Researcher: The target is a DUF3846 domain-containing protein from Roseburia, with this sequence: MKIIKVSTDLKIEECDFLKMNYQEQLKIVNNLIGNGCSSYEIVYPVRLYTELGMSNNPDIEPNKSVCMLVDEEGLSKGIDINIVGSYLYRTDLHGNPIAGNVVFAGLTRRDGVLQISALQDDIEKELMLKLTYLIISFNWLLNP

The starting nanobody, numbered sequentially along its chain, is: EVQLVESGGGLVQAGGSLRLSCVASGIVDDLFEMAWYRQPPGNERDWVATIYGPFTYYADSVKGRFTVSRDNAKNTLYLQMNSLEPEDTATYYCWDVERRIWGQGTLVTVSS

Folding the sequences together gives this model.
């Protein structure tokens, strides 16, 4: 049962994710994000939905769900932009860029409450391939 | 030691334009990731714009009005501010993200 971290310096890391209560989830995710993260927020990687058929709706497509977990205060802290997260979020259409490390997780709903989960195995595998491609592409663009 | 010095602030009428400069002094290899922040009077510092290699990012409140750019030959970061509004009144700071260095700021006052 896995989640995926992409750092601002374009490294990918698979992380084990155990089912846990909200307080434990907050601590583990904040530690993965790092940089003094005290609170994360859920943001939606729109390009994964439109390009790979993944979902932000665990009520309809729970086996395809994916989100990004980011430092709620990353921009105000002056932390590096995450170009992979910002690209997947579509900051060209809306919102601020993503700053800091990004954690990709699944979504579930329990008693009307949206919660994070591990990625489904097939989604994790497909996401790893996409993220690897993006990292190679961005490294090429940054170092022509 | 690297220092950042902002300039170009001043008093301007609403609808006017200003260009801010941020000159990096000292031994500087590259201004690869740089940002502009602003602090309105009595408020916290807010993110305005970032340049990251060839990419630029803007806060929604300034999109279409502000343009960040860089001249590596002069080790200078620019912020072109057009269609200024009274809400743009702030002290503007440049931020070197990699080196974690703030400039001392330049005051912009937009009168109605």
């Amino acid at each position: 049962m896995k989640i995926i971290k992409v750092s601002t310096d374009l490294k990918i890391e698979e992380c084990d994710f155990l089912k846990m209560n909200y307080q434990e989830q907050l601590k583990i995710v904040n530690n993965l994000i790092g940089n003094g993260c005290s609170s994360y927020e859920i943001v939606y990687p729109v390009r994964l939905y439109t390009e790979l058929g993944m979902s932000n709706n665990p009520d309809i497509e729970p086996n395809k769900s994916v989100c990004m977990l980011v430092d709620e205060e990353g921009l105000s802290k002056g932390i590096d932009i995450n170009i992979v997260g910002s690209y997947l979020y579509r900051t060209d259409l809306h919102g601020n860029p993503i700053a800091g490390n990004v954690v990709f997780a699944g979504l579930t709903r329990r008693d009307g409450v949206l919660q994070i989960s591990a990625l489904q195995d097939d989604i994790e595998k497909e996401l790893m391939l996409k993220l690897t491609y993006l990292i190679i592409s961005f490294n090429w663009l940054l170092n022509p | 030691e690297v220092q950042l010095v902002e300039s170009g602030g001043g008093l301007v009428q609403a609808g006017g334009s200003l260009r801010l400069s941020c000159v990096a002094s000292g031994i500087v290899d590259d201004l690869f990731e740089m940002a502009w922040y602003r602090q309105p009077p009595g408020n916290e510092r807010d993110w305005v714009a970032t340049i990251y290699g060839p990419f630029t990012y803007y806060a929604d409140s300034v999109k279409g009005r502000f343009t960040v750019s860089r001249d590596n030959a002069k080790n200078t970061l620019y912020l072109q501010m057009n269609s200024l509004e009274p809400e743009d009144t702030a002290t503007y700071y440049c931020w070197d993200v990699e080196r974690r260095i703030w400039g001392q700021g330049t005051l912009v006052t937009v009168s109605s």

Modeller: All structures and binding outcomes here are computed predictions, and none has been measured.

Researcher: In the binder's CDR2, Tyr52 rests against the target's Ile81, Ile83 and Leu142, while Pro54 grazes Leu142. What do Y52W and P54V do together?

Modeller: The modelled interface deteriorates sharply, and no reliable binding pose emerges. Extra bulk at 52 or losing proline's hold on the loop could be responsible.

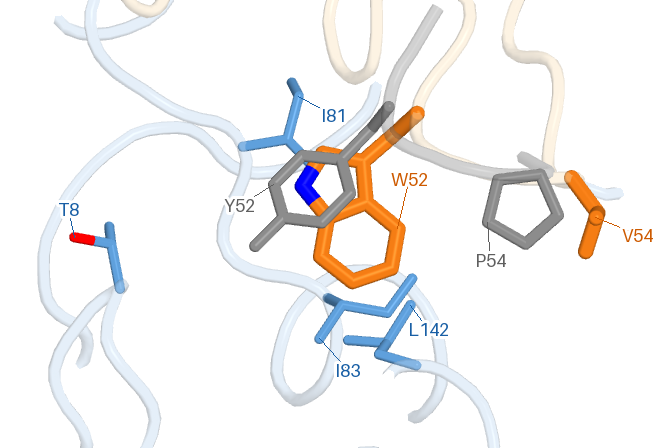
Y52W and P54V near the target's Ile81, Ile83 and Leu142, with old side chains gray, new ones orange and target residues blue. In every panel, a dashed line is a polar contact in that particular model; the text follows the consensus of the predictions, so the two can differ.

Researcher: The binder's Glu33, in CDR1, hydrogen-bonds to the target's Ile81 backbone and lies against the similarly charged Asp80. What about E33F?

Modeller: It brings a large predicted loss, with no dependable pose. Phenylalanine removes the repulsion, but a bulky ring unable to hydrogen-bond probably suits this polar spot poorly.

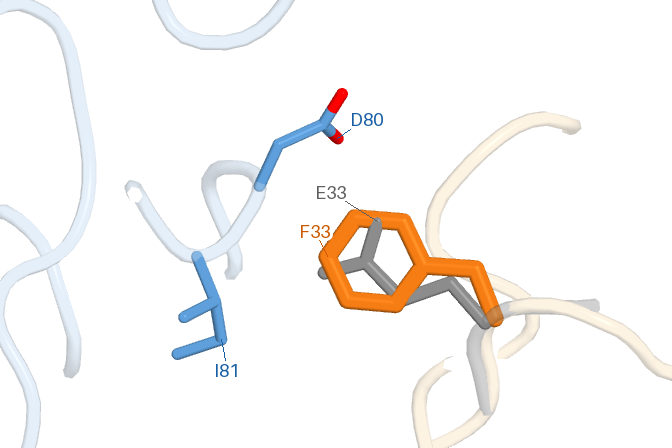
E33F overlaid on the earlier pose, beside the target's Asp80 and Ile81.

Researcher: Take F32N, Y52H and Y57D. The binder's Phe32 brushes the target's Leu142, Tyr52 covers Ile81, Ile83 and Leu142, and Tyr57 meets Ile81 and Pro97.

Modeller: The prediction is far worse, and the binder's placement is uncertain. Three aromatic side chains become smaller and more polar, plausibly weakening hydrophobic packing, though their effects can't be separated.

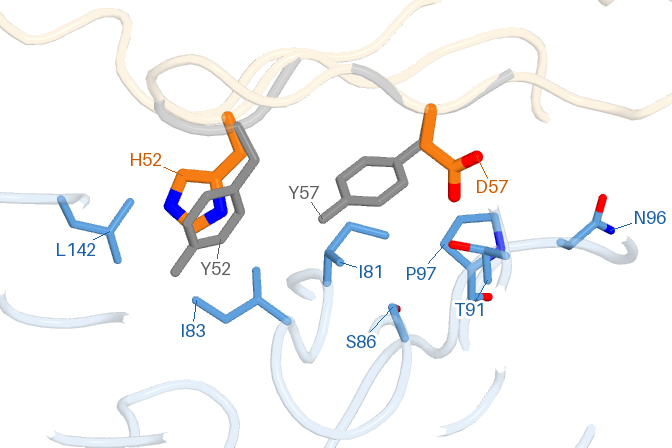
Y52H and Y57D overlaid on the earlier pose, near the target's Ile81, Ile83, Pro97 and Leu142.

Researcher: And P54N, Y57L and V97S? Pro54 skims the target's Leu142, Tyr57 touches Ile81 and Pro97, and the binder's Val97, in CDR3, sits against Asp80.

Modeller: Another large predicted loss, without a trustworthy pose. Leucine may not replace the broad face of tyrosine, but the other substitutions could matter as much.

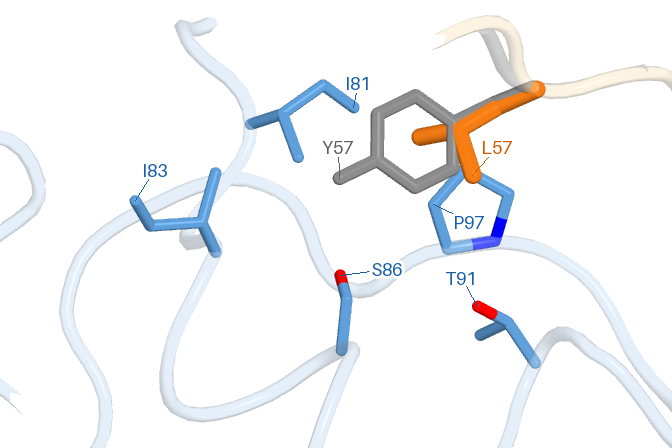
Y57L overlaid on the earlier pose, near the target's Ile81, Ile83 and Pro97.

Researcher: The binder's Phe55 nestles against the target's helical Phe138, Leu141 and Leu142, and Val97 against Asp80. How do F55L and V97N fare?

Modeller: In this background the modelled interface deteriorates badly. No convincing pose forms, so there are no contacts to explain why.

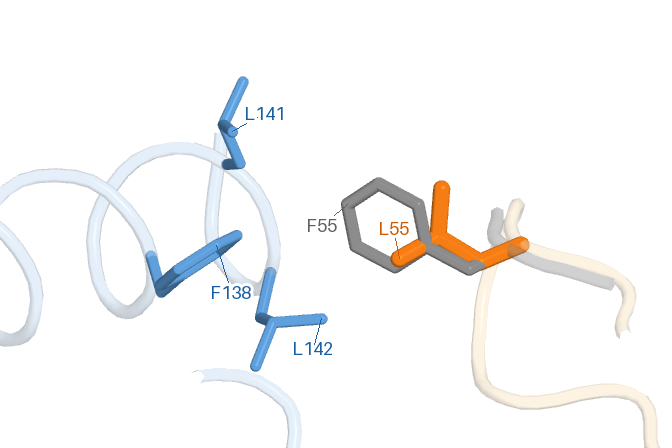
F55L overlaid on the earlier pose, beside the target's Phe138, Leu141 and Leu142.

Researcher: What about Y52Q, P54G and Y58Q? Tyr52 contacts the target's Ile81, Ile83 and Leu142, Pro54 just reaches Leu142, and Tyr58 has no consistent partner.

Modeller: The predicted loss is large, and the pose unresolved. Glutamine at 52 offers less hydrophobic surface and glycine may loosen CDR2, but neither is isolated.

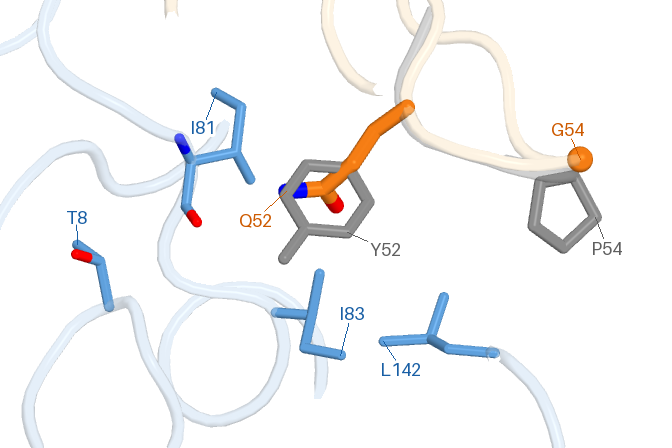
Y52Q and P54G overlaid on the earlier pose, near the target's Ile81, Ile83 and Leu142.

Researcher: Consider E33N alone, replacing the glutamate that sits by the target's Asp80 and bonds to the Ile81 backbone.

Modeller: The modelled interface improves, making this the current lead. Asn33 only grazes Asp80 and loses the backbone bond. The likely benefit is removing a negative charge beside another while staying polar, which phenylalanine does not do.

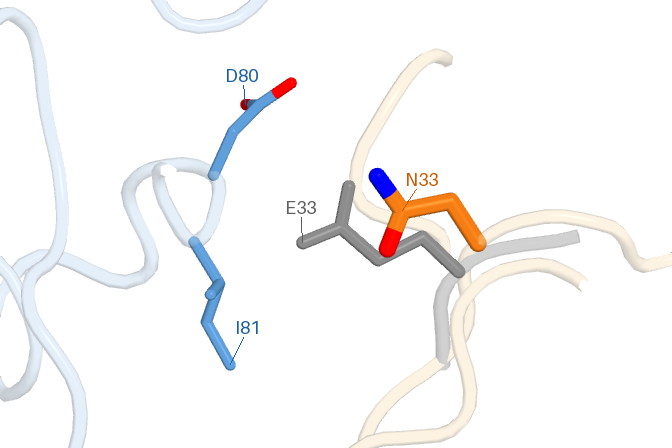
E33N beside the target's Asp80 and Ile81.

Researcher: In the current lead, Tyr52 lies against the target's Ile83 and Leu142, and CDR3's Trp95 rests on Gly78 and hydrogen-bonds to its backbone. What follows from Y52W and W95Y?

Modeller: A predicted loss. Both new rings keep the same partners, and the hydrogen bond survives, so the contacts don't account for it.

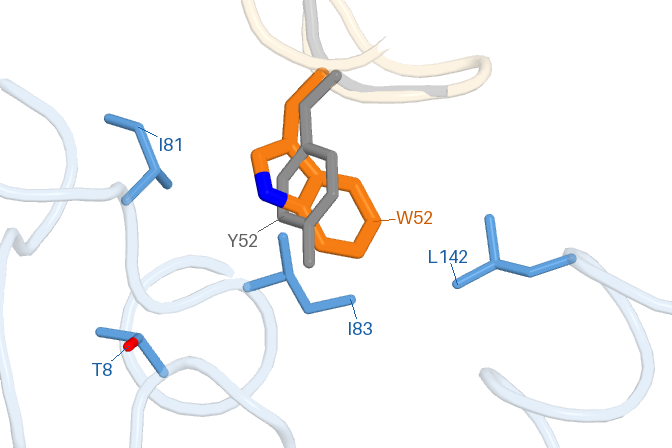
Y52W near the target's Ile81, Ile83 and Leu142.

Researcher: In CDR1, Asp30 and Leu31 have no stable target contacts, and Asn33 brushes the target's Asp80. What happens with D30M, L31K and N33Q?

Modeller: They give a predicted gain, and all three enter the current lead. Gln33 lies against Asp80 and Ile81 and restores the bond to Ile81's backbone, offering glutamate's reach without its charge. That may explain the gain, but Met30 and Lys31 could contribute despite lacking steady contacts. Elsewhere, the binder's Phe32 leaves Leu142, and its Glu98 comes near the like-charged Asp80.

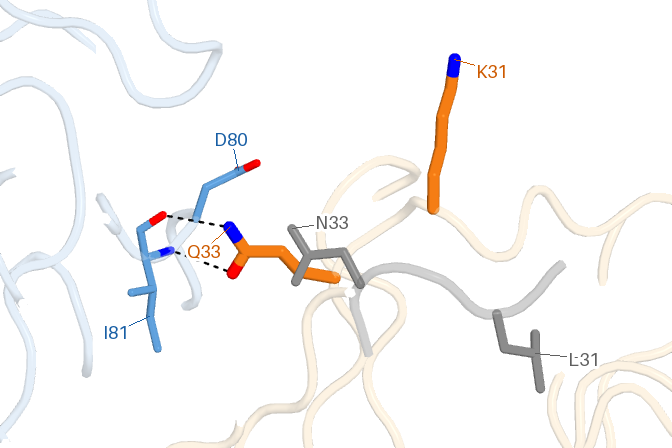
N33Q and L31K, shown with the target's Asp80 and Ile81.

Researcher: Next is F55E with Y57F. Phe55 touches the target's Phe138, Leu141 and Leu142, while Tyr57 spans Ile81, Ile83 and Pro97.

Modeller: The modelled interface deteriorates greatly, even though Glu98 is no longer near Asp80. Phe57 keeps those three partners, while Glu55 meets Ile83 and Leu141. A charge against hydrophobic side chains is the likelier cost, although the missing tyrosine hydroxyl may also count.

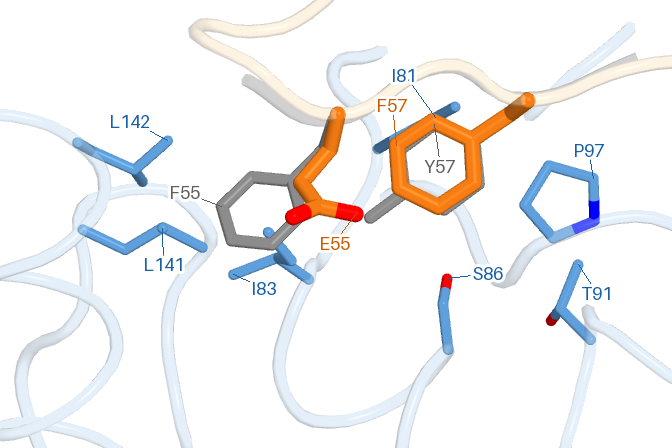
F55E and Y57F among the target's Ile81, Ile83, Pro97, Leu141 and Leu142.

Researcher: How about Y57E and A59S? Tyr57 covers the target's Ile81, Ile83 and Pro97, and Ala59 lightly touches Asn96.

Modeller: The result is a large predicted loss. The binder adopts a different pose, where Glu57 forms a salt bridge with the target's Arg47 and Ser59 has no steady partner. The new charge pair apparently cannot make up for the lost aromatic packing.

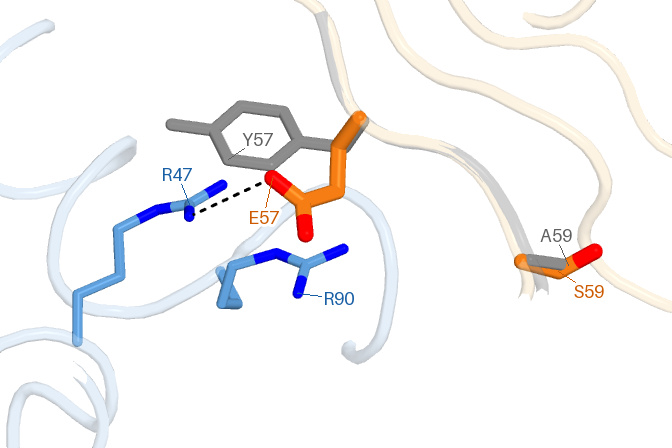
Y57E and A59S near the target's Arg47 and Arg90, with the earlier binder overlaid on the variant's pose.

Researcher: The binder's Thr50 touches the target's Ile81, Trp95 rests on and bonds to Gly78, and Glu98 is near Asp80. What do T50W, W95Q and E98H do?

Modeller: The modelled interface deteriorates. Trp50 reaches Ile81 and Ile83, and His98 hydrogen-bonds to Asp80, but Gln95 loses the Gly78 bond and most of that contact. Tyr57 also shifts from Ile81, Ile83 and Pro97 to Ser86 and Thr91, perhaps crowded out by Trp50. Those losses may outweigh the new contacts.

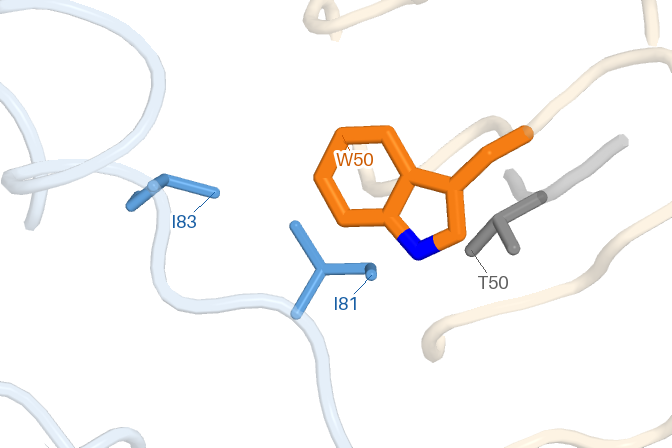
T50W beside the target's Ile81 and Ile83.

Researcher: Now Y52G, P54E and R100E. Tyr52 meets the target's Ile83 and Leu142, Pro54 skims Leu141 and Leu142, and CDR3's Arg100 grazes Asn35.

Modeller: That variant is predicted to be much worse. The pose changes, with Gly52 and Glu54 making no consistent contact, while Glu100 touches the target's Asn21 and Gln23 and bonds to the Tyr22 backbone. Stripping hydrophobic surface from CDR2 probably helps dislodge it, though the charge reversal may contribute.

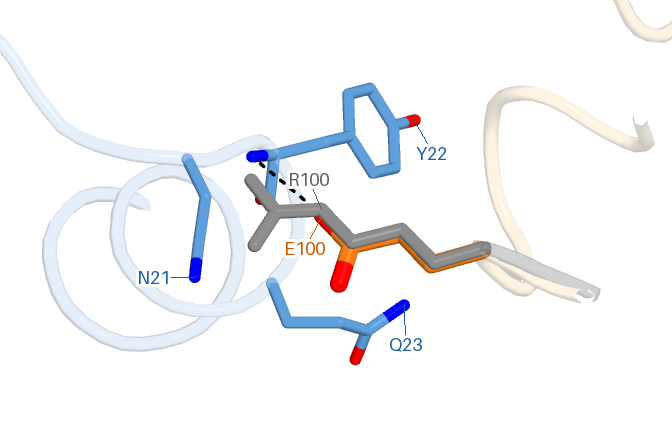
R100E near the target's Asn21, Tyr22 and Gln23, with the earlier binder overlaid on the variant's pose.

Researcher: What do F55L and V97N do in the current lead? Phe55 still contacts the target's Phe138, Leu141 and Leu142, and Val97 contacts Asp80.

Modeller: The modelled interface improves greatly, and both substitutions are carried forward. Leu55 settles against Ile83 and Leu141, the same partners Glu55 has, but with matching hydrophobic chemistry. Asn97 hydrogen-bonds to Asp80 and the Gly78 backbone, which valine's side chain cannot do. The binder's Tyr57 adds Thr91, its Arg100 bonds to the Lys77 backbone, and its Glu98 is no longer close to Asp80.

Neither substitution can take sole credit. The same pair gives a large predicted loss in the starting design, so its benefit evidently depends on the changes in CDR1, possibly the removal of Glu33's charge.

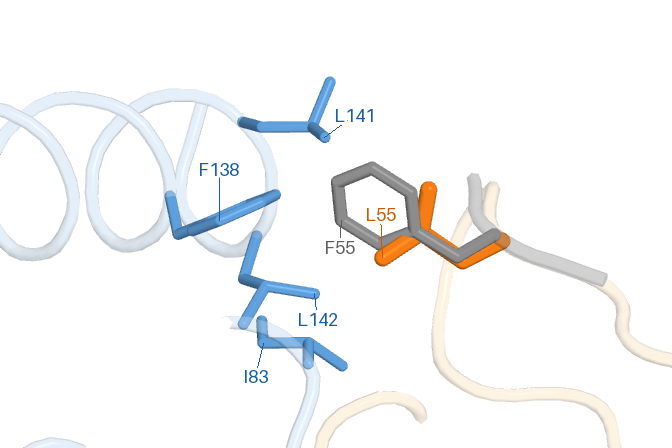
F55L among the target's Ile83, Phe138, Leu141 and Leu142.

Researcher: And T50I with Y52V? Thr50 sits on the target's Ile81, and Tyr52 on Ile83 and Leu142.

Modeller: A large predicted loss follows. Ile50 keeps Ile81, but Val52 touches only Ile81 too. Tyr57 trades Ile83 and Thr91 for Ser86, and the binder's framework Tyr37 loses its bond to the Leu75 backbone. Valine seems too short to span tyrosine's partners, suggesting that hydrophobicity alone is insufficient.

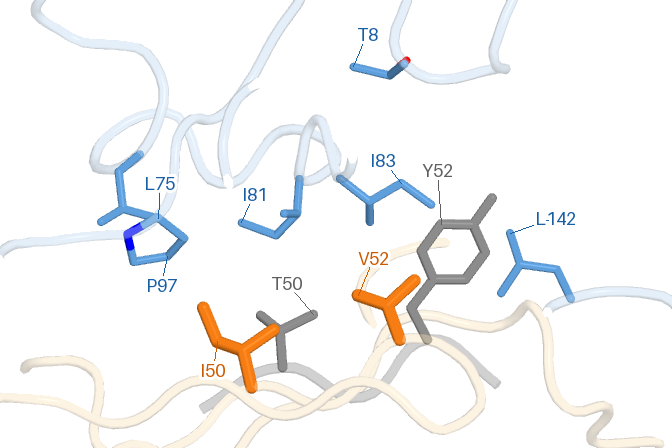
Y52V and T50I near the target's Ile81, Ile83 and Leu142.

Researcher: Tyr57 now contacts the target's Ile81, Ile83, Thr91 and Pro97, and Asn97 bonds to Gly78 and Asp80. What about Y57W and N97S?

Modeller: The modelled interface deteriorates. Trp57 loses Thr91 while keeping the others, and Ser97 retains only the Asp80 bond. Serine is probably too short to bridge both partners, though either substitution could cause the loss.

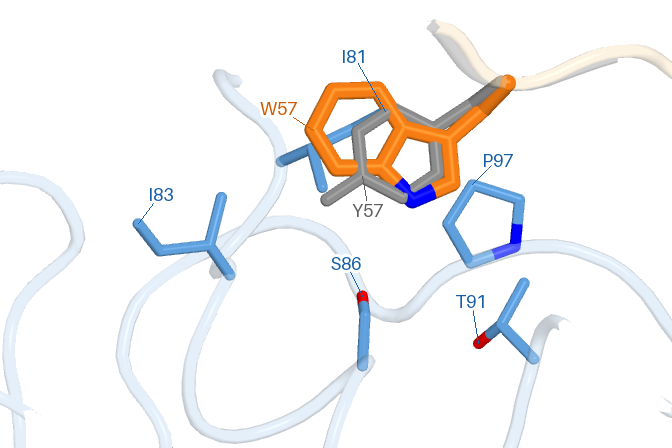
Y57W among the target's Ile81, Ile83, Thr91 and Pro97.

Researcher: Which design is best overall?

Modeller: The one carrying D30M, L31K, E33Q, F55L and V97N. Its interface is confidently modelled and predicted to be far better than the start's. Its sequence is: EVQLVESGGGLVQAGGSLRLSCVASGIVDMKFQMAWYRQPPGNERDWVATIYGPLTYYADSVKGRFTVSRDNAKNTLYLQMNSLEPEDTATYYCWDNERRIWGQGTLVTVSS

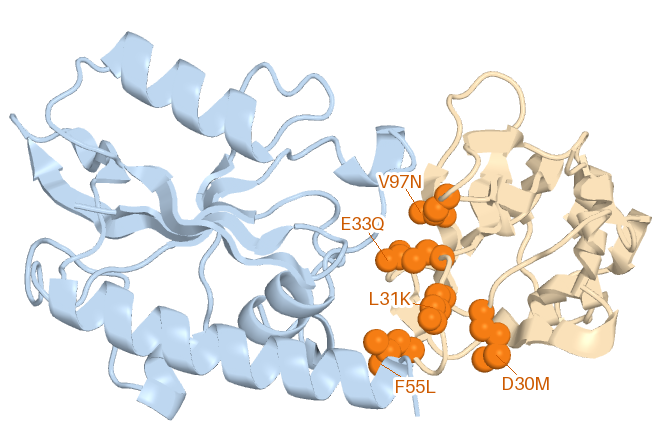
The whole final complex, with the target pale blue, the binder pale orange and side chains that differ from the start as orange spheres.

Researcher: What does this target want from a binder?

Modeller: The predictions favor hydrophobic packing from CDR2 over the target's Ile81, Ile83, Pro97, Leu141 and Leu142. That means tyrosines at binder positions 52 and 57, small Thr50 and Pro54 alongside, and leucine at 55 when paired with Asn97 and the revised CDR1. Every variant replacing either tyrosine fares worse, though always with other substitutions present.

Around the target's Asp80, they favor neutral hydrogen-bonding side chains: Gln33 for the Ile81 backbone, and Asn97 for Asp80 and Gly78. The binder's Trp95, Arg100 and Tyr37 add backbone bonds to Gly78, Lys77 and Leu75 respectively, while framework Trp47 rests on Leu75 and Pro97.

They argue against a negative charge or a bulky nonpolar ring at 33, acidic residues facing the hydrophobic patch, and shrinking the side chain at 52. They also favor judging substitutions in context, since the same pair can be a predicted loss in one background and a gain in another.